# Side-chain changes in a nanobody against phage tail assembly chaperone G

A leucine on one of the target's helices lies where all three binding loops of the starting nanobody meet. The target is phage tail assembly chaperone G from Bacillaceae, or possibly one domain of it. All structures and outcomes here are model predictions, not experimental results.

Target sequence: MIKLTLRNPETGKNNTYTETFVSSRHLREVVEFGTKTEKGELNEVEQLDEMITIVASAFSSENVTYDSILDGLSSNKLNETLDGIMTQILGGSDEDDESGKQKAEHTKSH

Starting nanobody: QVQLVESGGGLVQAGGSLRLSCAASGSTSEIYRMGWYRQAPGKQRELVAAIGFNSYIDYADSVKGRFTLSRDNAKNTVYLQMNSLKPEDTAVYYCNVLGIEEYWGQGTQVTVSS

The predicted pose of the binder on its target:
Amino acid sequence: MIKLTLRNPETGKNNTYTETFVSSRHLREVVEFGTKTEKGELNEVEQLDEMITIVASAFSSENVTYDSILDGLSSNKLNETLDGIMTQILGGSDEDDESGKQKAEHTKSH
Amino acid sequence: QVQLVESGGGLVQAGGSLRLSCAASGSTSEIYRMGWYRQAPGKQRELVAAIGFNSYIDYADSVKGRFTLSRDNAKNTVYLQMNSLKPEDTAVYYCNVLGIEEYWGQGTQVTVSS
Repeated sequence: MIKLTLRNPETGKNNTYTETFVSSRHLREVVEFGTKTEKGELNEVEQLDEMITIVASAFSSENVTYDSILDGLSSNKLNETLDGIMTQILGGSDEDDESGKQKAEHTKSH
Repeated sequence: QVQLVESGGGLVQAGGSLRLSCAASGSTSEIYRMGWYRQAPGKQRELVAAIGFNSYIDYADSVKGRFTLSRDNAKNTVYLQMNSLKPEDTAVYYCNVLGIEEYWGQGTQVTVSS
């Protein structure tokens, strides 16, 4: 499940958007982004734009767009929000994931 | 597949410092986020610090200014420098590595005595 809260600039009110099913297509997009970044193929602006585009595409609501993300998040919350949603797409642990079940897993050699 | 080697931890007086390290080996090109979580007895596991996409470092509010996460990409290792330790920092600290799959270390105890 992924969740995004955006401030509506017209009303000043927050709207929360949730996707309970995130397709493997979006996982693939996150993995592709990570690969490009590791190879140094994207400058800082390109990285930001791709993150915003991936996040926007992961929500079905027509109200979650490149522009609404930029307009609805404060500048000091943008990177945190994008990182958090992309982490959730990967299926990682997040302090906001109340339904997530942490597993203590022994990873010693077998 | 990723293997994790944790080190660090132990008993320290309040106001002291510790440094944790976590080295990842194996399929390390598929790692997108590395960091530390902690769990105190009777509490839920919580994020301490993680470095993720676009090198953003996400710190828990309770550790900002006291803990510093750093990464050595050549060794695929993250370090958590913990300064000005408080009894409230007492917990088991777990290395967490996220790629296509998620990996957890076995945990290391950090105990801060007053």

Numbering is sequential along each chain. The leucine, target L90, initially touches binder Y32 in CDR1, F53 in CDR2 and L98 in CDR3. Each step makes one mutation in the running best, beginning with this design.

## E to M at position 102

Our model suggests that E to M at position 102 hinders recognition of the target. This CDR3 glutamate has no steady target contact, yet the methionine variant cannot be placed with confidence. The contacts do not explain the loss.

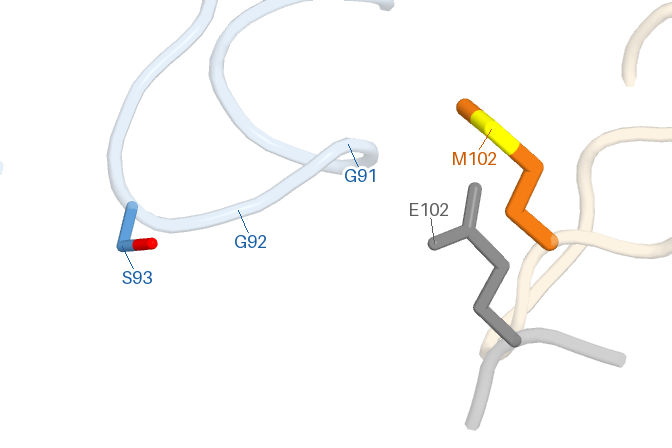
E to M at binder position 102 near target G91, G92 and S93, with the old side chain gray, the new one orange and target residues blue. Throughout, dashed lines are the polar contacts of just the one model drawn; the text follows the consensus of the predictions, so the two can differ.

## S to A at position 29

In the prediction, S to A at position 29 seems not to matter for binding. Both residues only graze target E38, so the hydroxyl probably contributes little. Binder L98 loses contact with target T87, and the serine is kept.

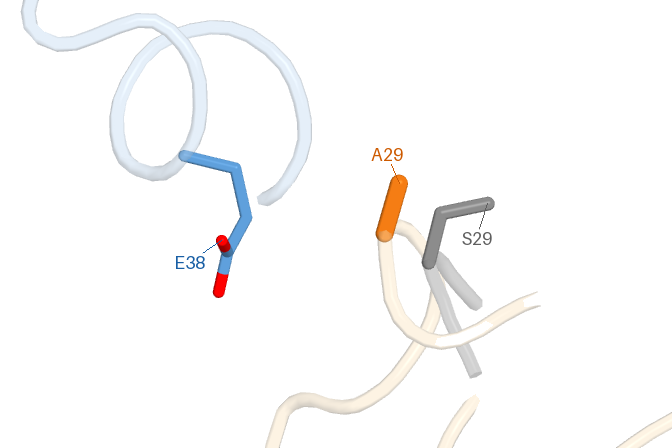
S to A at binder position 29, beside target E38.

## E to Y at position 102

The variant with E to Y at position 102 is expected to bind less tightly than the running best. As with methionine, no reliable pose emerges. Both replacements remove a charge and add hydrophobic surface, which this position may not tolerate.

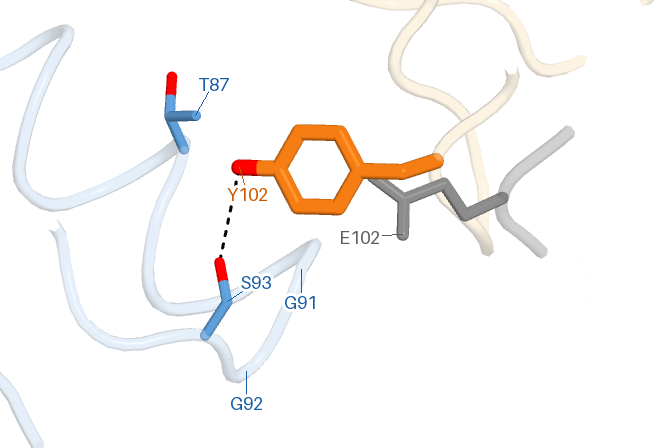
E to Y at binder position 102, with target T87 and G91 to S93.

## L to V at position 98

With L to V at position 98, predicted binding is poorer. The leucine rests against target T87 and L90, whereas the valine variant has no dependable placement. A shorter side chain branched near the backbone may fit this surface less well.

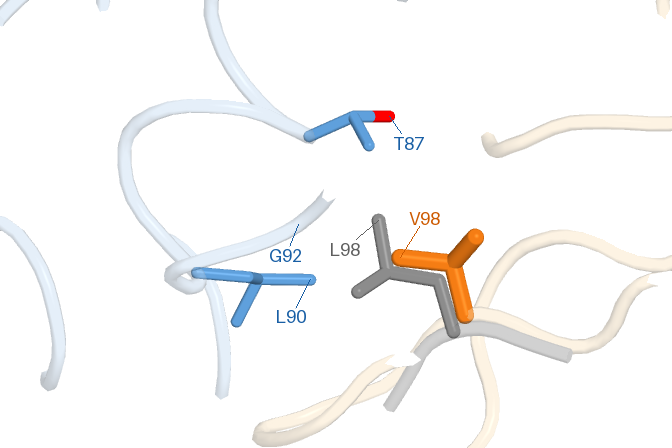
L to V at binder position 98, with target T87, L90 and G92.

## G to R at position 99

The predicted call for G to R at position 99 is no change in binding. Glycine brushes target L90, and arginine finds no steady partner. In the shifted pose, binder E30 hydrogen-bonds to target T35 and makes a backbone hydrogen bond with target E38, but also nears that residue's like charge. These effects may cancel, and the glycine stays.

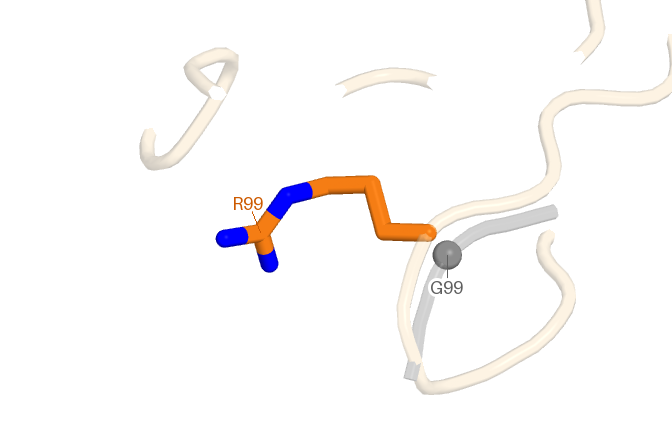
G to R at binder position 99, with no target residue close enough to draw.

## F to L at position 53

Modelling suggests that F to L at position 53 impairs recognition. The phenylalanine nestles among target V30, F33, M51, M86 and L90, with a backbone hydrogen bond to target D83. The leucine variant's pose is uncertain, hinting that this hydrophobic pocket needs a larger, flatter group.

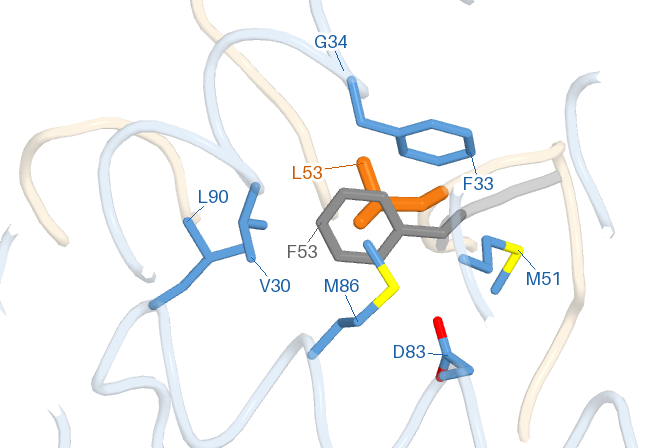
F to L at binder position 53, among target V30, F33, M51, M86 and L90.

## Y to W at position 56

Y to W at position 56 appears neutral for computed binding. Tyrosine lies against target E80 and D83, and tryptophan also reaches N79. The pose shifts and binder L98 leaves target T87. Either ring seems acceptable here, and tyrosine remains.

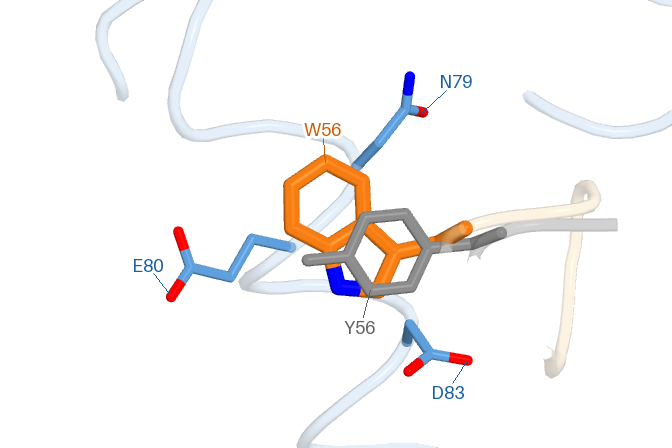
Y to W at binder position 56, against target N79, E80 and D83.

## Y to F at position 32

The variant with Y to F at position 32 is predicted to bind far more tightly and becomes the running best. Both rings touch target V31, G34 and L90, although the pose shifts and binder L98 loses target T87. The ring's unchanged partners do not explain the gain, but removing the hydroxyl may avoid burying a polar group against a nonpolar patch.

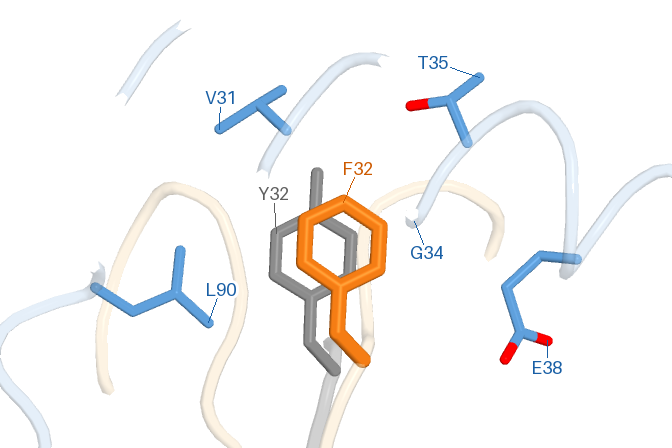
Y to F at binder position 32, with target V31, G34, T35, E38 and L90.

## R to Y at position 33

If R to Y at position 33 is made, modelled binding is much poorer. The arginine leans on target T87, and with tyrosine the complex is no longer confidently placed. A rigid ring may be a poor substitute for a flexible, charged chain.

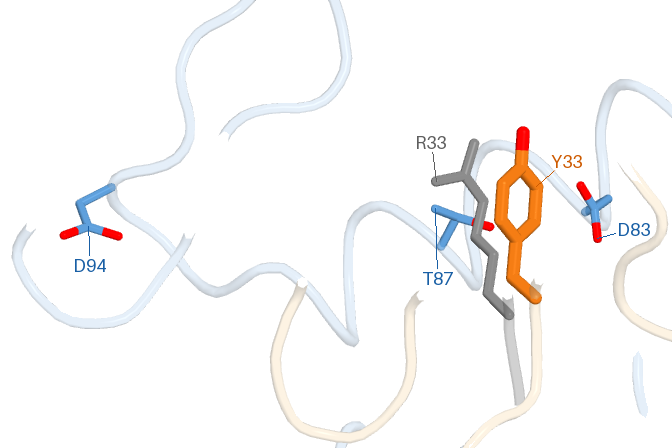
R to Y at binder position 33, with target D83, T87 and D94.

## F to H at position 53

F to H at position 53 brings a large predicted reduction in binding. No trustworthy pose replaces the phenylalanine's fit in the pocket. Histidine is aromatic but smaller and more polar, so a ring alone seems insufficient.

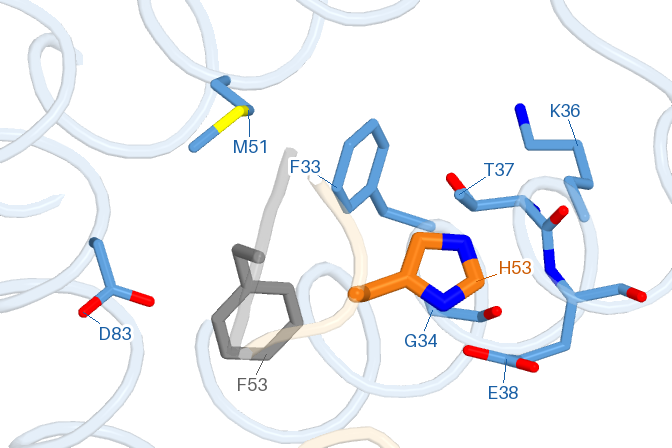
F to H at binder position 53, laid onto the earlier design's pose, with target residues including F33, M51 and D83.

## R to S at position 33

Our model suggests that R to S at position 33 severely hinders recognition. The variant cannot be positioned reliably. Since both a small and a bulky neutral residue fare badly, arginine's reach to target T87 or its charge near target D83 may matter.

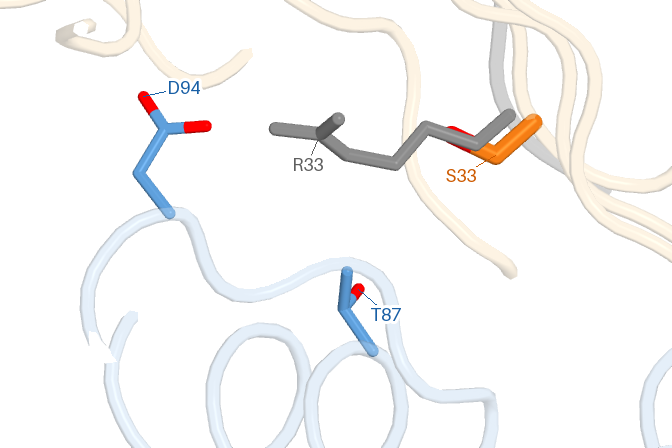
R to S at binder position 33, with target T87 and D94.

## N to G at position 54

In the model, N to G at position 54 seems to help binding, and it joins F32 in the running best. Asparagine contacts target M51 and hydrogen-bonds to N79, while glycine only skims Q47 and M51. As the pose shifts, binder F53 gains packing against target D83, binder L98 leaves target G92, and binder E102 loses hydrogen bonds it had acquired to target S93. Glycine's small size or flexibility may let CDR2 settle more comfortably.

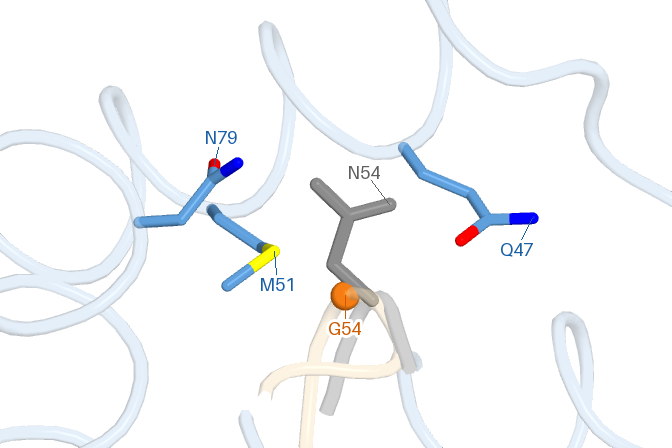
N to G at binder position 54, with target Q47, M51 and N79.

## F to R at position 53

The variant with F to R at position 53 is expected to bind far less tightly than the running best. The ring now sits against target V30, F33, D83, M86 and L90, whereas arginine yields no credible pose. Burying a charge in this mostly nonpolar pocket is probably costly.

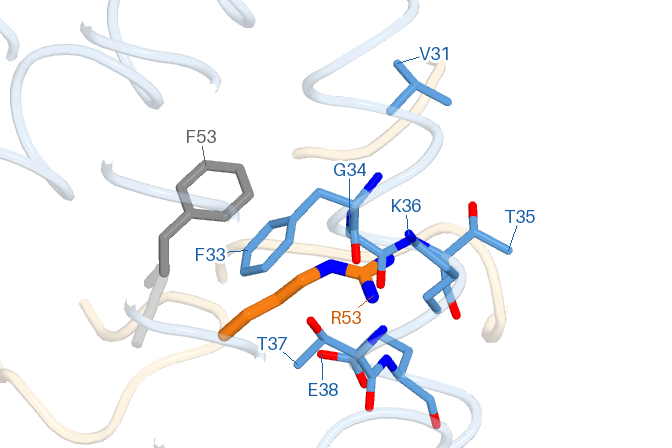
F to R at binder position 53, laid onto the earlier design's pose, with target V31 and F33 to E38.

## L to K at position 98

With L to K at position 98, the model predicts poorer binding. Leucine packs against target L90, but lysine only brushes T87, L90 and G91. In the altered pose, binder R33 forms a salt bridge with target D83 while binder F53 stops packing there. The ion pair apparently fails to offset the looser fit.

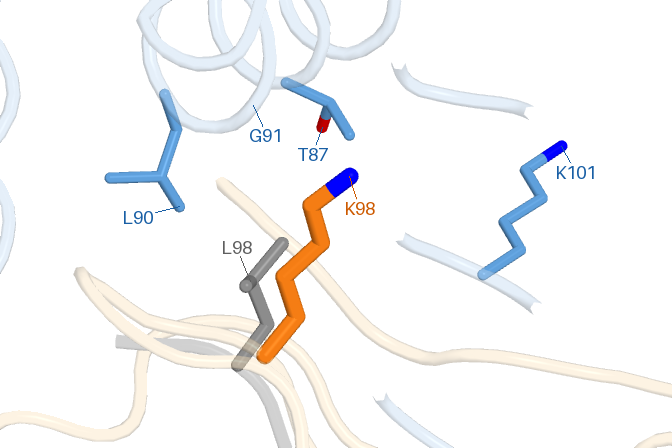
L to K at binder position 98, with target T87, L90, G91 and K101.

## L to Y at position 98

The predicted call for L to Y at position 98 is sharply reduced binding. Tyrosine retains target L90 and adds both packing and a hydrogen bond to the backbone of G91. These additions do not account for the decline, though the accompanying pose shift may reflect an awkward fit.

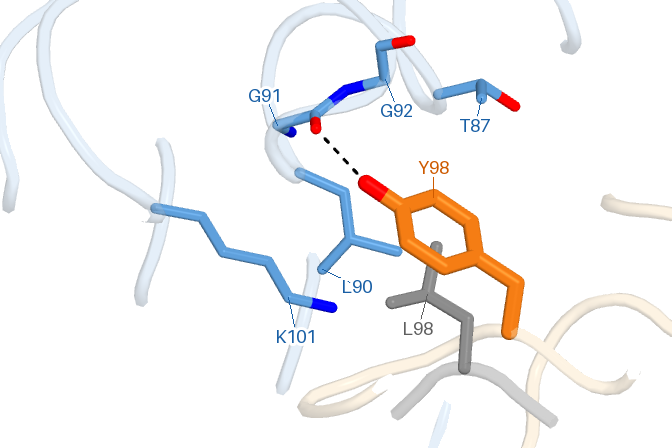
L to Y at binder position 98, with target T87, L90, G91, G92 and K101.

## Y to D at position 56

Modelling suggests that Y to D at position 56 greatly impairs recognition. Tyrosine now covers target N79, E80 and D83, and the aspartate variant has no reliable placement. Loss of the ring and repulsion from the two acidic residues could both contribute.

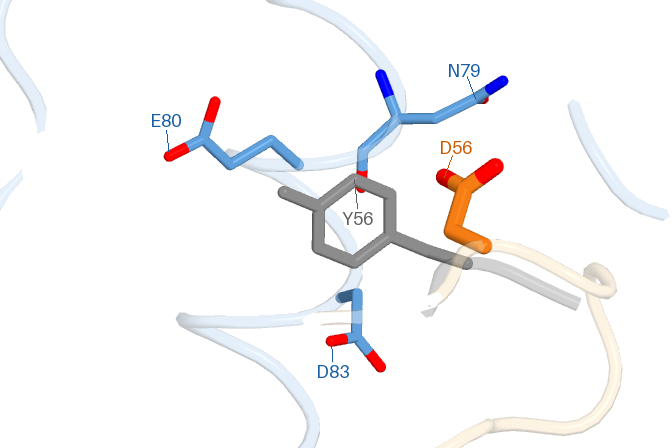
Y to D at binder position 56, laid onto the earlier design's pose, with target N79, E80 and D83.

## L to I at position 98

L to I at position 98 seems to hurt computed binding badly. Isoleucine still meets target L90, while the pose shifts and binder R33 again pairs with target D83. The contacts offer no clear cause, but the losses at this position together suggest that leucine's particular shape matters.

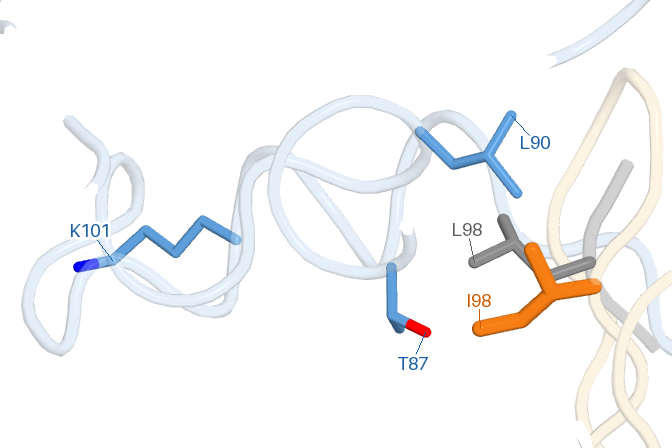
L to I at binder position 98, with target T87, L90 and K101.

## The resulting design

The overall best carries Y to F at position 32 and N to G at position 54. It is predicted to bind far better than the start, with moderate confidence in its interface.

Final nanobody: QVQLVESGGGLVQAGGSLRLSCAASGSTSEIFRMGWYRQAPGKQRELVAAIGFGSYIDYADSVKGRFTLSRDNAKNTVYLQMNSLKPEDTAVYYCNVLGIEEYWGQGTQVTVSS

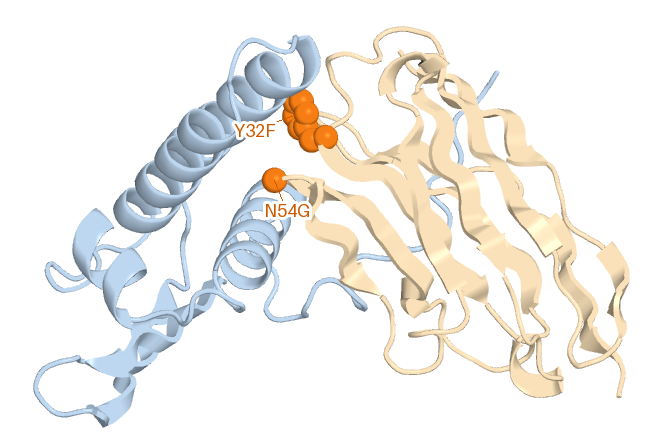
The final complex, with the target pale blue, the binder pale orange and the changed side chains as orange spheres.

## What the predictions favor

The predictions favor nonpolar side chains around target L90: phenylalanine at binder position 32 against target V31 and G34, phenylalanine at 53 in the pocket lined by target V30, F33 and M86, and leucine at 98. Around this core, they favor binder R33 on target T87, a large aromatic at 56 over target N79, E80 and D83, and glycine over asparagine at 54. Binder I100 on target V31, framework W104 on target H106 and a salt bridge from framework R71 to target E38 also appear, but are untested.

The models disfavor smaller or polar residues at binder position 53, an acid at 56, and every replacement tried at 33, 98 and, in the starting design, 102. Extra hydrogen bonds or salt bridges do not by themselves improve predicted binding; the fit of the hydrophobic core appears to count for more.